# Binder substitutions at the surface of 3-hydroxylacyl-ACP dehydratase

The target was 3-hydroxylacyl-ACP dehydratase from Gammaproteobacteria.

Target sequence: MLARSLEGDELYTLLPHGGDMRLIEKVVDWDETKIQCQTSSHRNSDNPLRSNGRLSAVHAAEYGAQTMALHGGLLARQSGQQQPGGYLVSLRGVKLHIRYLDELDAPLQIQATQLLADSGNMLYDFVLKTESVLVAEGRAAVIVHSEQNQ

Starting binder sequence: QSEKLRLLAKKVFYLMLQKQAIENGEEVDADAPPFNINFTPEQLIKALETLKGMPDADKYMEEAKELAQ

Structure prediction before any mutation:
Amino acid sequence: MLARSLEGDELYTLLPHGGDMRLIEKVVDWDETKIQCQTSSHRNSDNPLRSNGRLSAVHAAEYGAQTMALHGGLLARQSGQQQPGGYLVSLRGVKLHIRYLDELDAPLQIQATQLLADSGNMLYDFVLKTESVLVAEGRAAVIVHSEQNQ
Amino acid sequence: QSEKLRLLAKKVFYLMLQKQAIENGEEVDADAPPFNINFTPEQLIKALETLKGMPDADKYMEEAKELAQ
Repeated sequence: MLARSLEGDELYTLLPHGGDMRLIEKVVDWDETKIQCQTSSHRNSDNPLRSNGRLSAVHAAEYGAQTMALHGGLLARQSGQQQPGGYLVSLRGVKLHIRYLDELDAPLQIQATQLLADSGNMLYDFVLKTESVLVAEGRAAVIVHSEQNQ
Repeated sequence: QSEKLRLLAKKVFYLMLQKQAIENGEEVDADAPPFNINFTPEQLIKALETLKGMPDADKYMEEAKELAQ
């Protein structure tokens, strides 16, 4: 795996979301099949996914989805293409080991491993953790090119 | 309009997952509705009817009704 970090505006141009919905703050490294990201946005009281002041662990899937979108965007840019981030299609085998992400003091680490890619349809395993806590894991299908019907 | 609707749809989708996690011991499997990416406010209103009592469900319902006008 080549260590290739990314943050700031360069990272934000690869996400389909703006403002506070940009949940991922840093790509720590990535290669053709794997990406690791880091963020503390779960600590932000302005996180738009908070409900009643709490950030449910189900949003681990959104952190995963944005990480997968970043990976797809990086792969496209490496091959000279421009693609927006992806859309979540399905979640399988998702296990939540805690209930609320806002209770975690340490940065979140998000790891996604691409298992399959075919014509903009991708399948990933993902894991969210902190340095000391396993947070969530699962498998997600993502589409990165949805403009055909719009 | 489209960005507000997409964010609301995402919030509603994750609220459904939160209910599922509560009911199923913190496990989730879902086909996310993005197979058909064109959510309407009316579809969100219908989904929210099944989410009464969940956090912010009434707030999301009000938002969906405003977008339907």

All structures and binding changes described here were predicted by computation, not observed in experiments.

## The first helix and the adjoining strand

In round 1, Ala30Phe in the binder's strand was predicted to be tolerated. The ring touched target Val89, and the backbone hydrogen bond to target Leu91 survived. Binder backbone bonds to target Arg92 and Val89 disappeared, perhaps cancelling any gain. The starting design remained the reference, the best design so far and the basis for further substitutions.

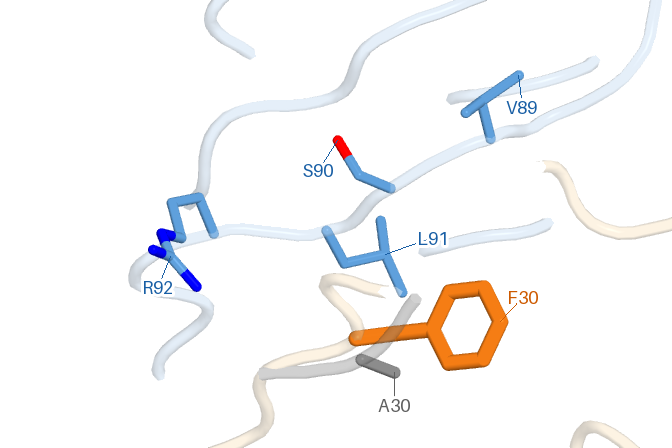
Ala30Phe, with the old side chain gray, the new one orange and target Val89 through Arg92 blue. Each close-up shows one of several predicted models, with close polar atoms joined by dashes; the text follows the consensus of the predictions, so the two can differ.

Round 2 combined Lys10Val and Phe13Ile in the first helix and was predicted to be severely damaging. Binder Lys10 had formed a salt bridge with target Glu62 and a hydrogen bond with target His17, while binder Phe13 lay against target Leu88. Valine can make neither polar interaction, but the variant could not be placed reliably, and neither substitution could be blamed alone.

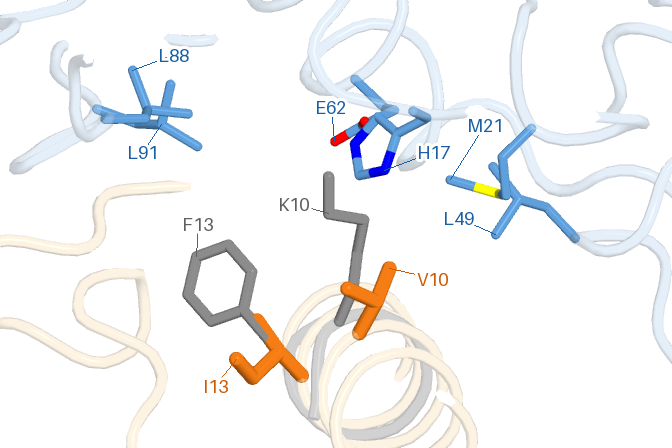
Lys10Val and Phe13Ile, with target residues including His17, Glu62 and Leu88.

Asp31Pro, in the strand, gave a poorer predicted binder in round 3. The aspartate's salt bridge to target Arg92 vanished, as did backbone bonds from binder Ala30 and Ala32 to target Arg92 and Val89. Proline's constrained backbone probably disturbed the pairing of the strands.

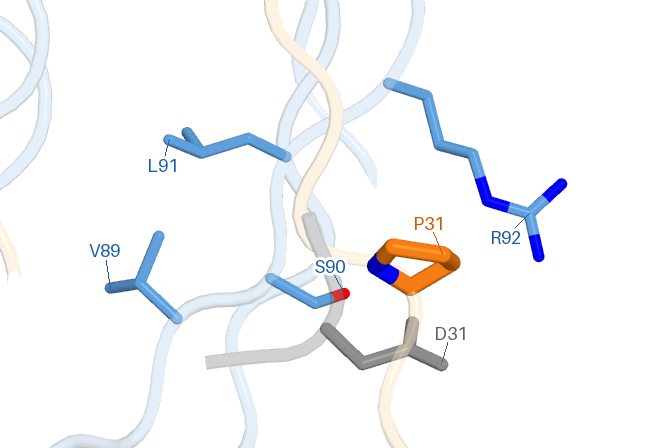
Asp31Pro, with target Val89 through Arg92.

Round 4 introduced Leu17Lys in the first helix, which was predicted to diminish binding sharply. The leucine had rested against target Val58. No dependable bound arrangement emerged, but a charge beside this hydrophobic residue was a plausible cause.

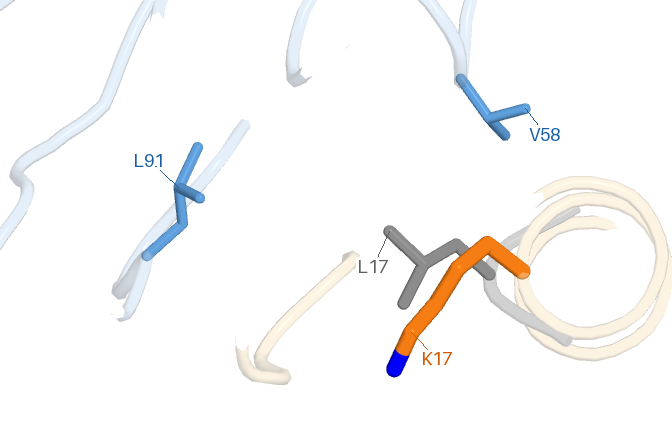
Leu17Lys, with target Val58 and Leu91.

Arg6Phe in the helix and Ala30Tyr in the strand left predicted binding about the same in round 5. Binder Phe6 reached target His17, where arginine had made no lasting contact. Binder Tyr30 leaned on target Leu91 and kept its backbone bond there, but lost the one to target Arg92. The added aromatic contacts apparently brought no net benefit, and neither substitution was kept.

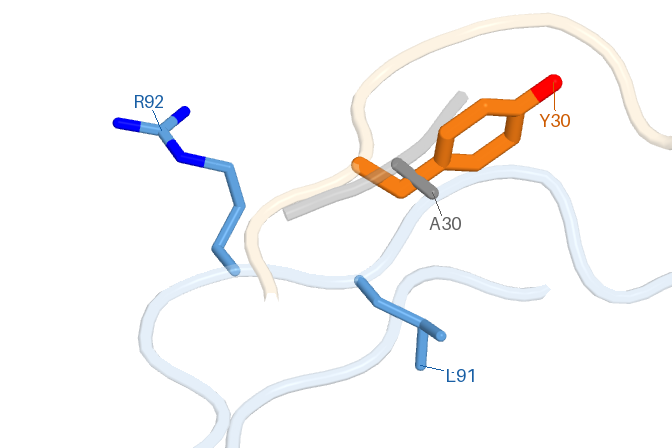
Ala30Tyr, with target Leu91 and Arg92.

Round 6 paired the helix substitutions Leu7Trp and Leu17Ile and was predicted to be damaging. The tryptophan retained target Met21 and added His17; the isoleucine retained target Val58 and added Leu91. Elsewhere, binder Glu27 gained a salt bridge to target Lys95, and binder Pro55 lost its backbone bond to target Ser51. These mostly richer contacts did not explain the decline.

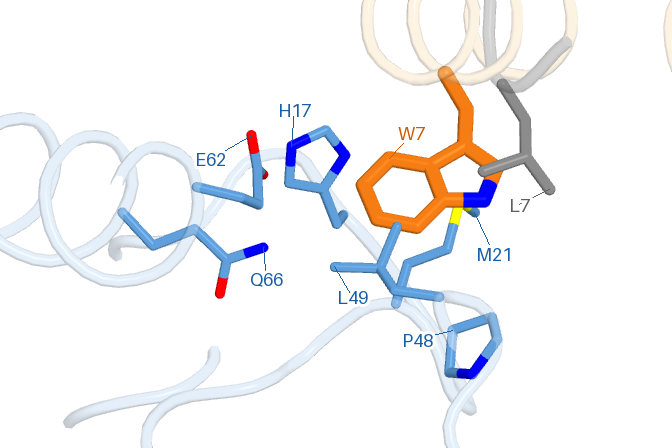
Leu7Trp, with target residues including His17, Met21 and Pro48.

In round 7, Tyr14Arg yielded a far poorer predicted binder. From the first helix, the tyrosine had nestled among target Val58, His59, Ala61 and Glu62, hydrogen bonding to both the backbone and side chain of Glu62. The variant's placement was uncertain, but a flexible, charged arginine presumably could not reproduce the fit of the ring and its hydroxyl, even beside a glutamate.

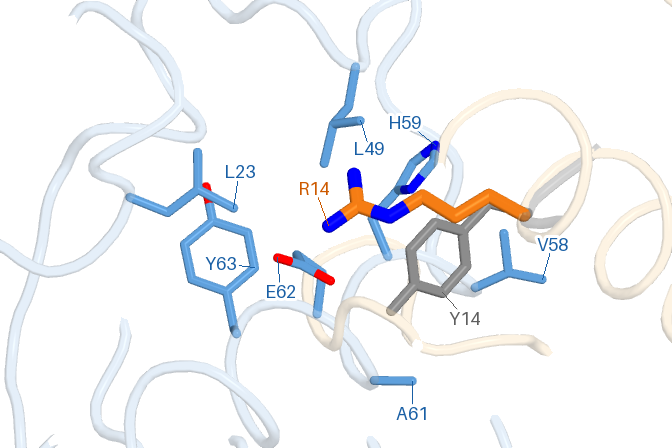
Tyr14Arg laid onto the reference pose, with target residues including Val58, His59, Ala61 and Glu62.

## Contacts around target Ser51, Val58 and Glu62

Round 8 joined Asp56His in a binder loop with Tyr60Gln in the third helix, a combination predicted to diminish binding. Histidine preserved the aspartate's hydrogen bond and contact with target Ser51, whereas glutamine lost the tyrosine's glancing contact there. The bond from binder Pro55 to that serine also disappeared. These small shifts identified no clear cause.

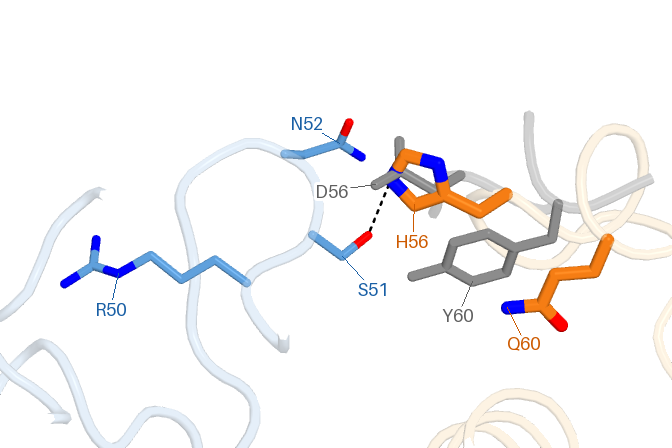
Asp56His and Tyr60Gln, with target Arg50, Ser51 and Asn52.

Lys10Tyr, alone in round 9, was predicted to be damaging. The ring lay against target His17, but the hydrogen bond to it and the salt bridge to target Glu62 were gone. This suggested that lysine's polar interactions were worth more here than aromatic contact.

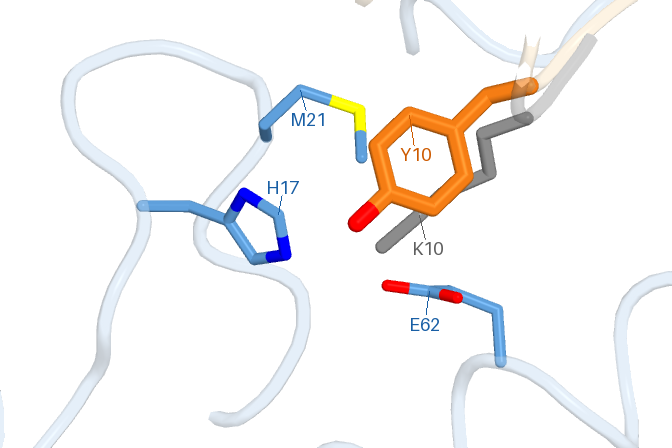
Lys10Tyr, with target His17, Met21 and Glu62.

The loop substitution Pro55Glu made a poorer predicted binder in round 10. Glutamate touched and hydrogen bonded to target Asn52, replacing the backbone bond to target Ser51, and binder Asp56 no longer pressed against that serine. Losing proline's rigidity may have cost more than the new bond returned.

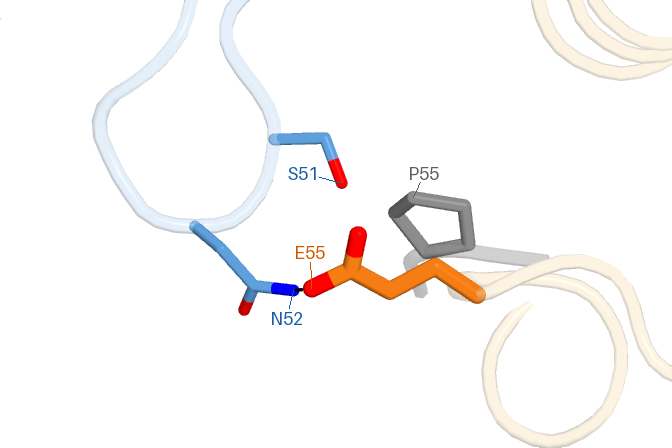
Pro55Glu, with target Ser51 and Asn52.

In round 11, Leu17Ala was predicted to be tolerated, and the reference stayed unchanged. Alanine only grazed target Val58, while binder Phe13 gained contact with target Leu91. Read alongside Leu17Lys, this suggested that avoiding a positive charge mattered more than size. Isoleucine, tried only with Leu7Trp, could not be judged separately.

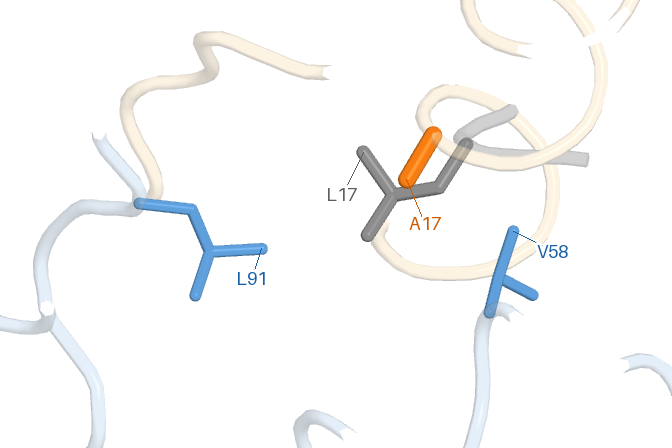
Leu17Ala, with target Val58 and Leu91.

## The loops flanking the strand, and the helix beside them

Round 12 combined Lys10Arg with Glu26Ile, in the loop before the strand, and was predicted to diminish binding greatly. Binder Glu26 had touched target Leu96 and Arg99, forming a backbone bond with the former and a salt bridge with the latter. No trustworthy complex was obtained. Arginine might have fitted poorly despite keeping the charge, or the branched isoleucine might have strained the loop.

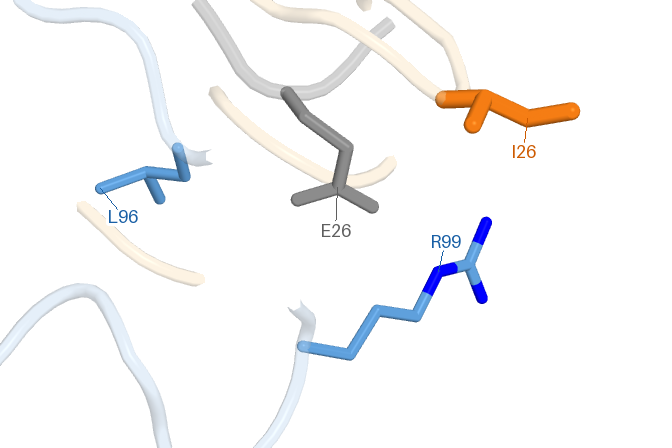
Glu26Ile laid onto the reference pose, with target Leu96 and Arg99.

In round 13, Glu26Gly was predicted to be advantageous, and the variant became the reference. Glycine kept the backbone bond to target Leu96 while giving up the side-chain contacts, including the salt bridge to target Arg99. The contacts alone did not explain the gain; glycine may have allowed backbone angles that eased the turn into the strand.

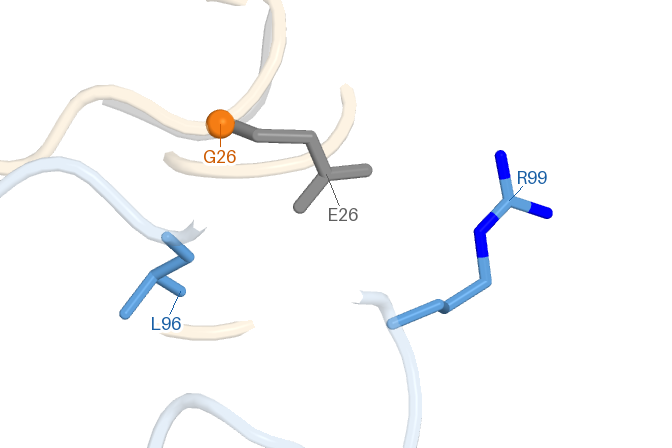
Glu26Gly, with target Leu96 and Arg99.

Arg6Lys, made on this reference in round 14, was predicted to be neutral and was not retained. Neither side chain engaged the target consistently, so this helix position probably contributed little.

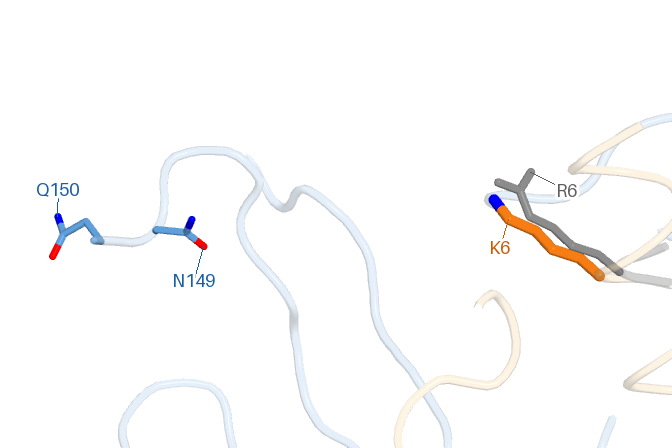
Arg6Lys, with target Asn149 and Gln150.

Round 15 paired Ile22Glu in the first helix with Asn36Phe in the loop after the strand. Together they were predicted to boost binding, and both were carried forward. Neither original residue had a stable target contact; binder Glu22 now brushed target Arg99, while Phe36 still had no regular partner. Binder Ile37 gained contact with target Tyr87 and binder Pro55 bonded again to target Ser51, although binder Ala32 left target Leu88. The loop may have settled differently, but neither substitution could be credited alone.

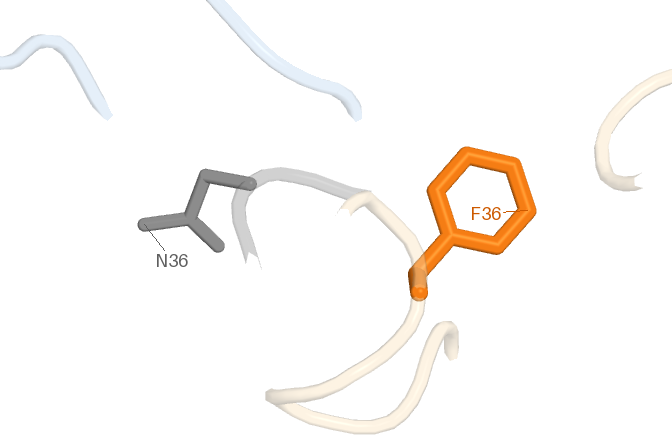
Asn36Phe, with the old binder laid onto the new pose and no target residue near enough to draw.

In round 16, Pro33Arg in the same loop produced a better predicted binder and entered the reference. Proline had made no persistent target contact, whereas arginine lay against target Val89 and formed a backbone hydrogen bond with it. Unlike proline, arginine has a backbone NH, so the benefit plausibly came from extended strand pairing rather than charge. Binder Phe13, Glu27 and Ala32 also gained contacts with target Leu91, Lys95 and Leu88, respectively, while losses included the salt bridge from binder Asp31 to target Arg92.

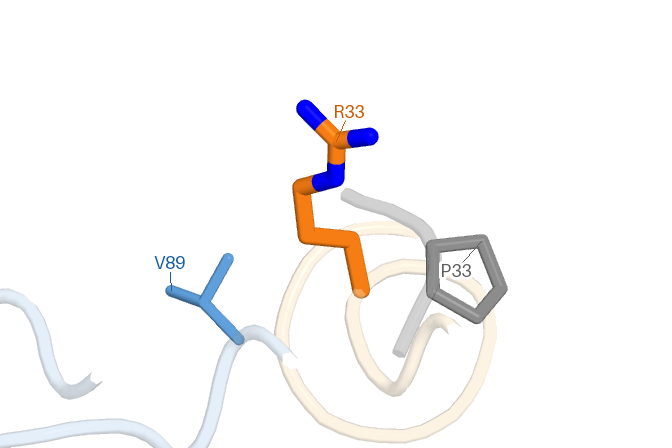
Pro33Arg, with target Val89.

## The interface as a whole

The best design carried Ile22Glu, Glu26Gly, Pro33Arg and Asn36Phe. It was a far better predicted binder than the start, with a confidently modelled interface in which binder Phe36 now touched target Leu88.

Final binder sequence: QSEKLRLLAKKVFYLMLQKQAEENGGEVDADARPFFINFTPEQLIKALETLKGMPDADKYMEEAKELAQ

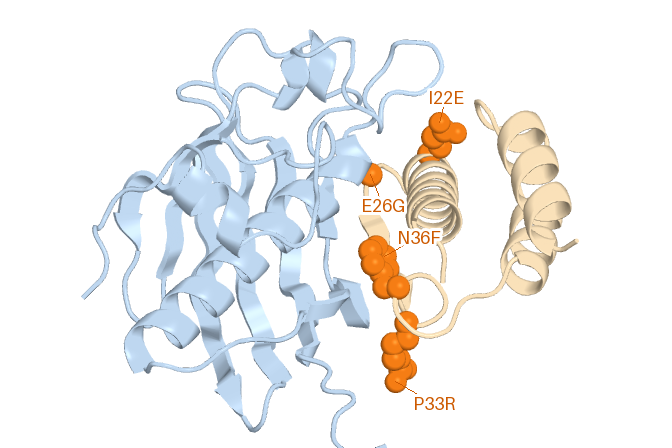
The final complex, with the target pale blue, the binder pale orange and the substituted side chains as orange spheres.

On the binder's first helix, the predictions favored lysine at position 10 for target His17 and Glu62, and tyrosine at 14 for the surface from target Val58 to Glu62. Leucine or alanine suited position 17, with binder Leu7, Phe13 and Gln18 providing surrounding contacts. Along the target stretch from Val89 to Leu96, they favored backbone pairing through binder positions 26, 28, 30, 32 and 33, with glycine at 26 and arginine in place of proline at 33.

The predictions argued against tyrosine at binder position 10, arginine at 14, lysine at 17, proline at 31 and glutamate at 55. Extra side-chain contacts were an unreliable guide: the gains traceable to single substitutions appeared to come from freeing the backbone at either end of the strand.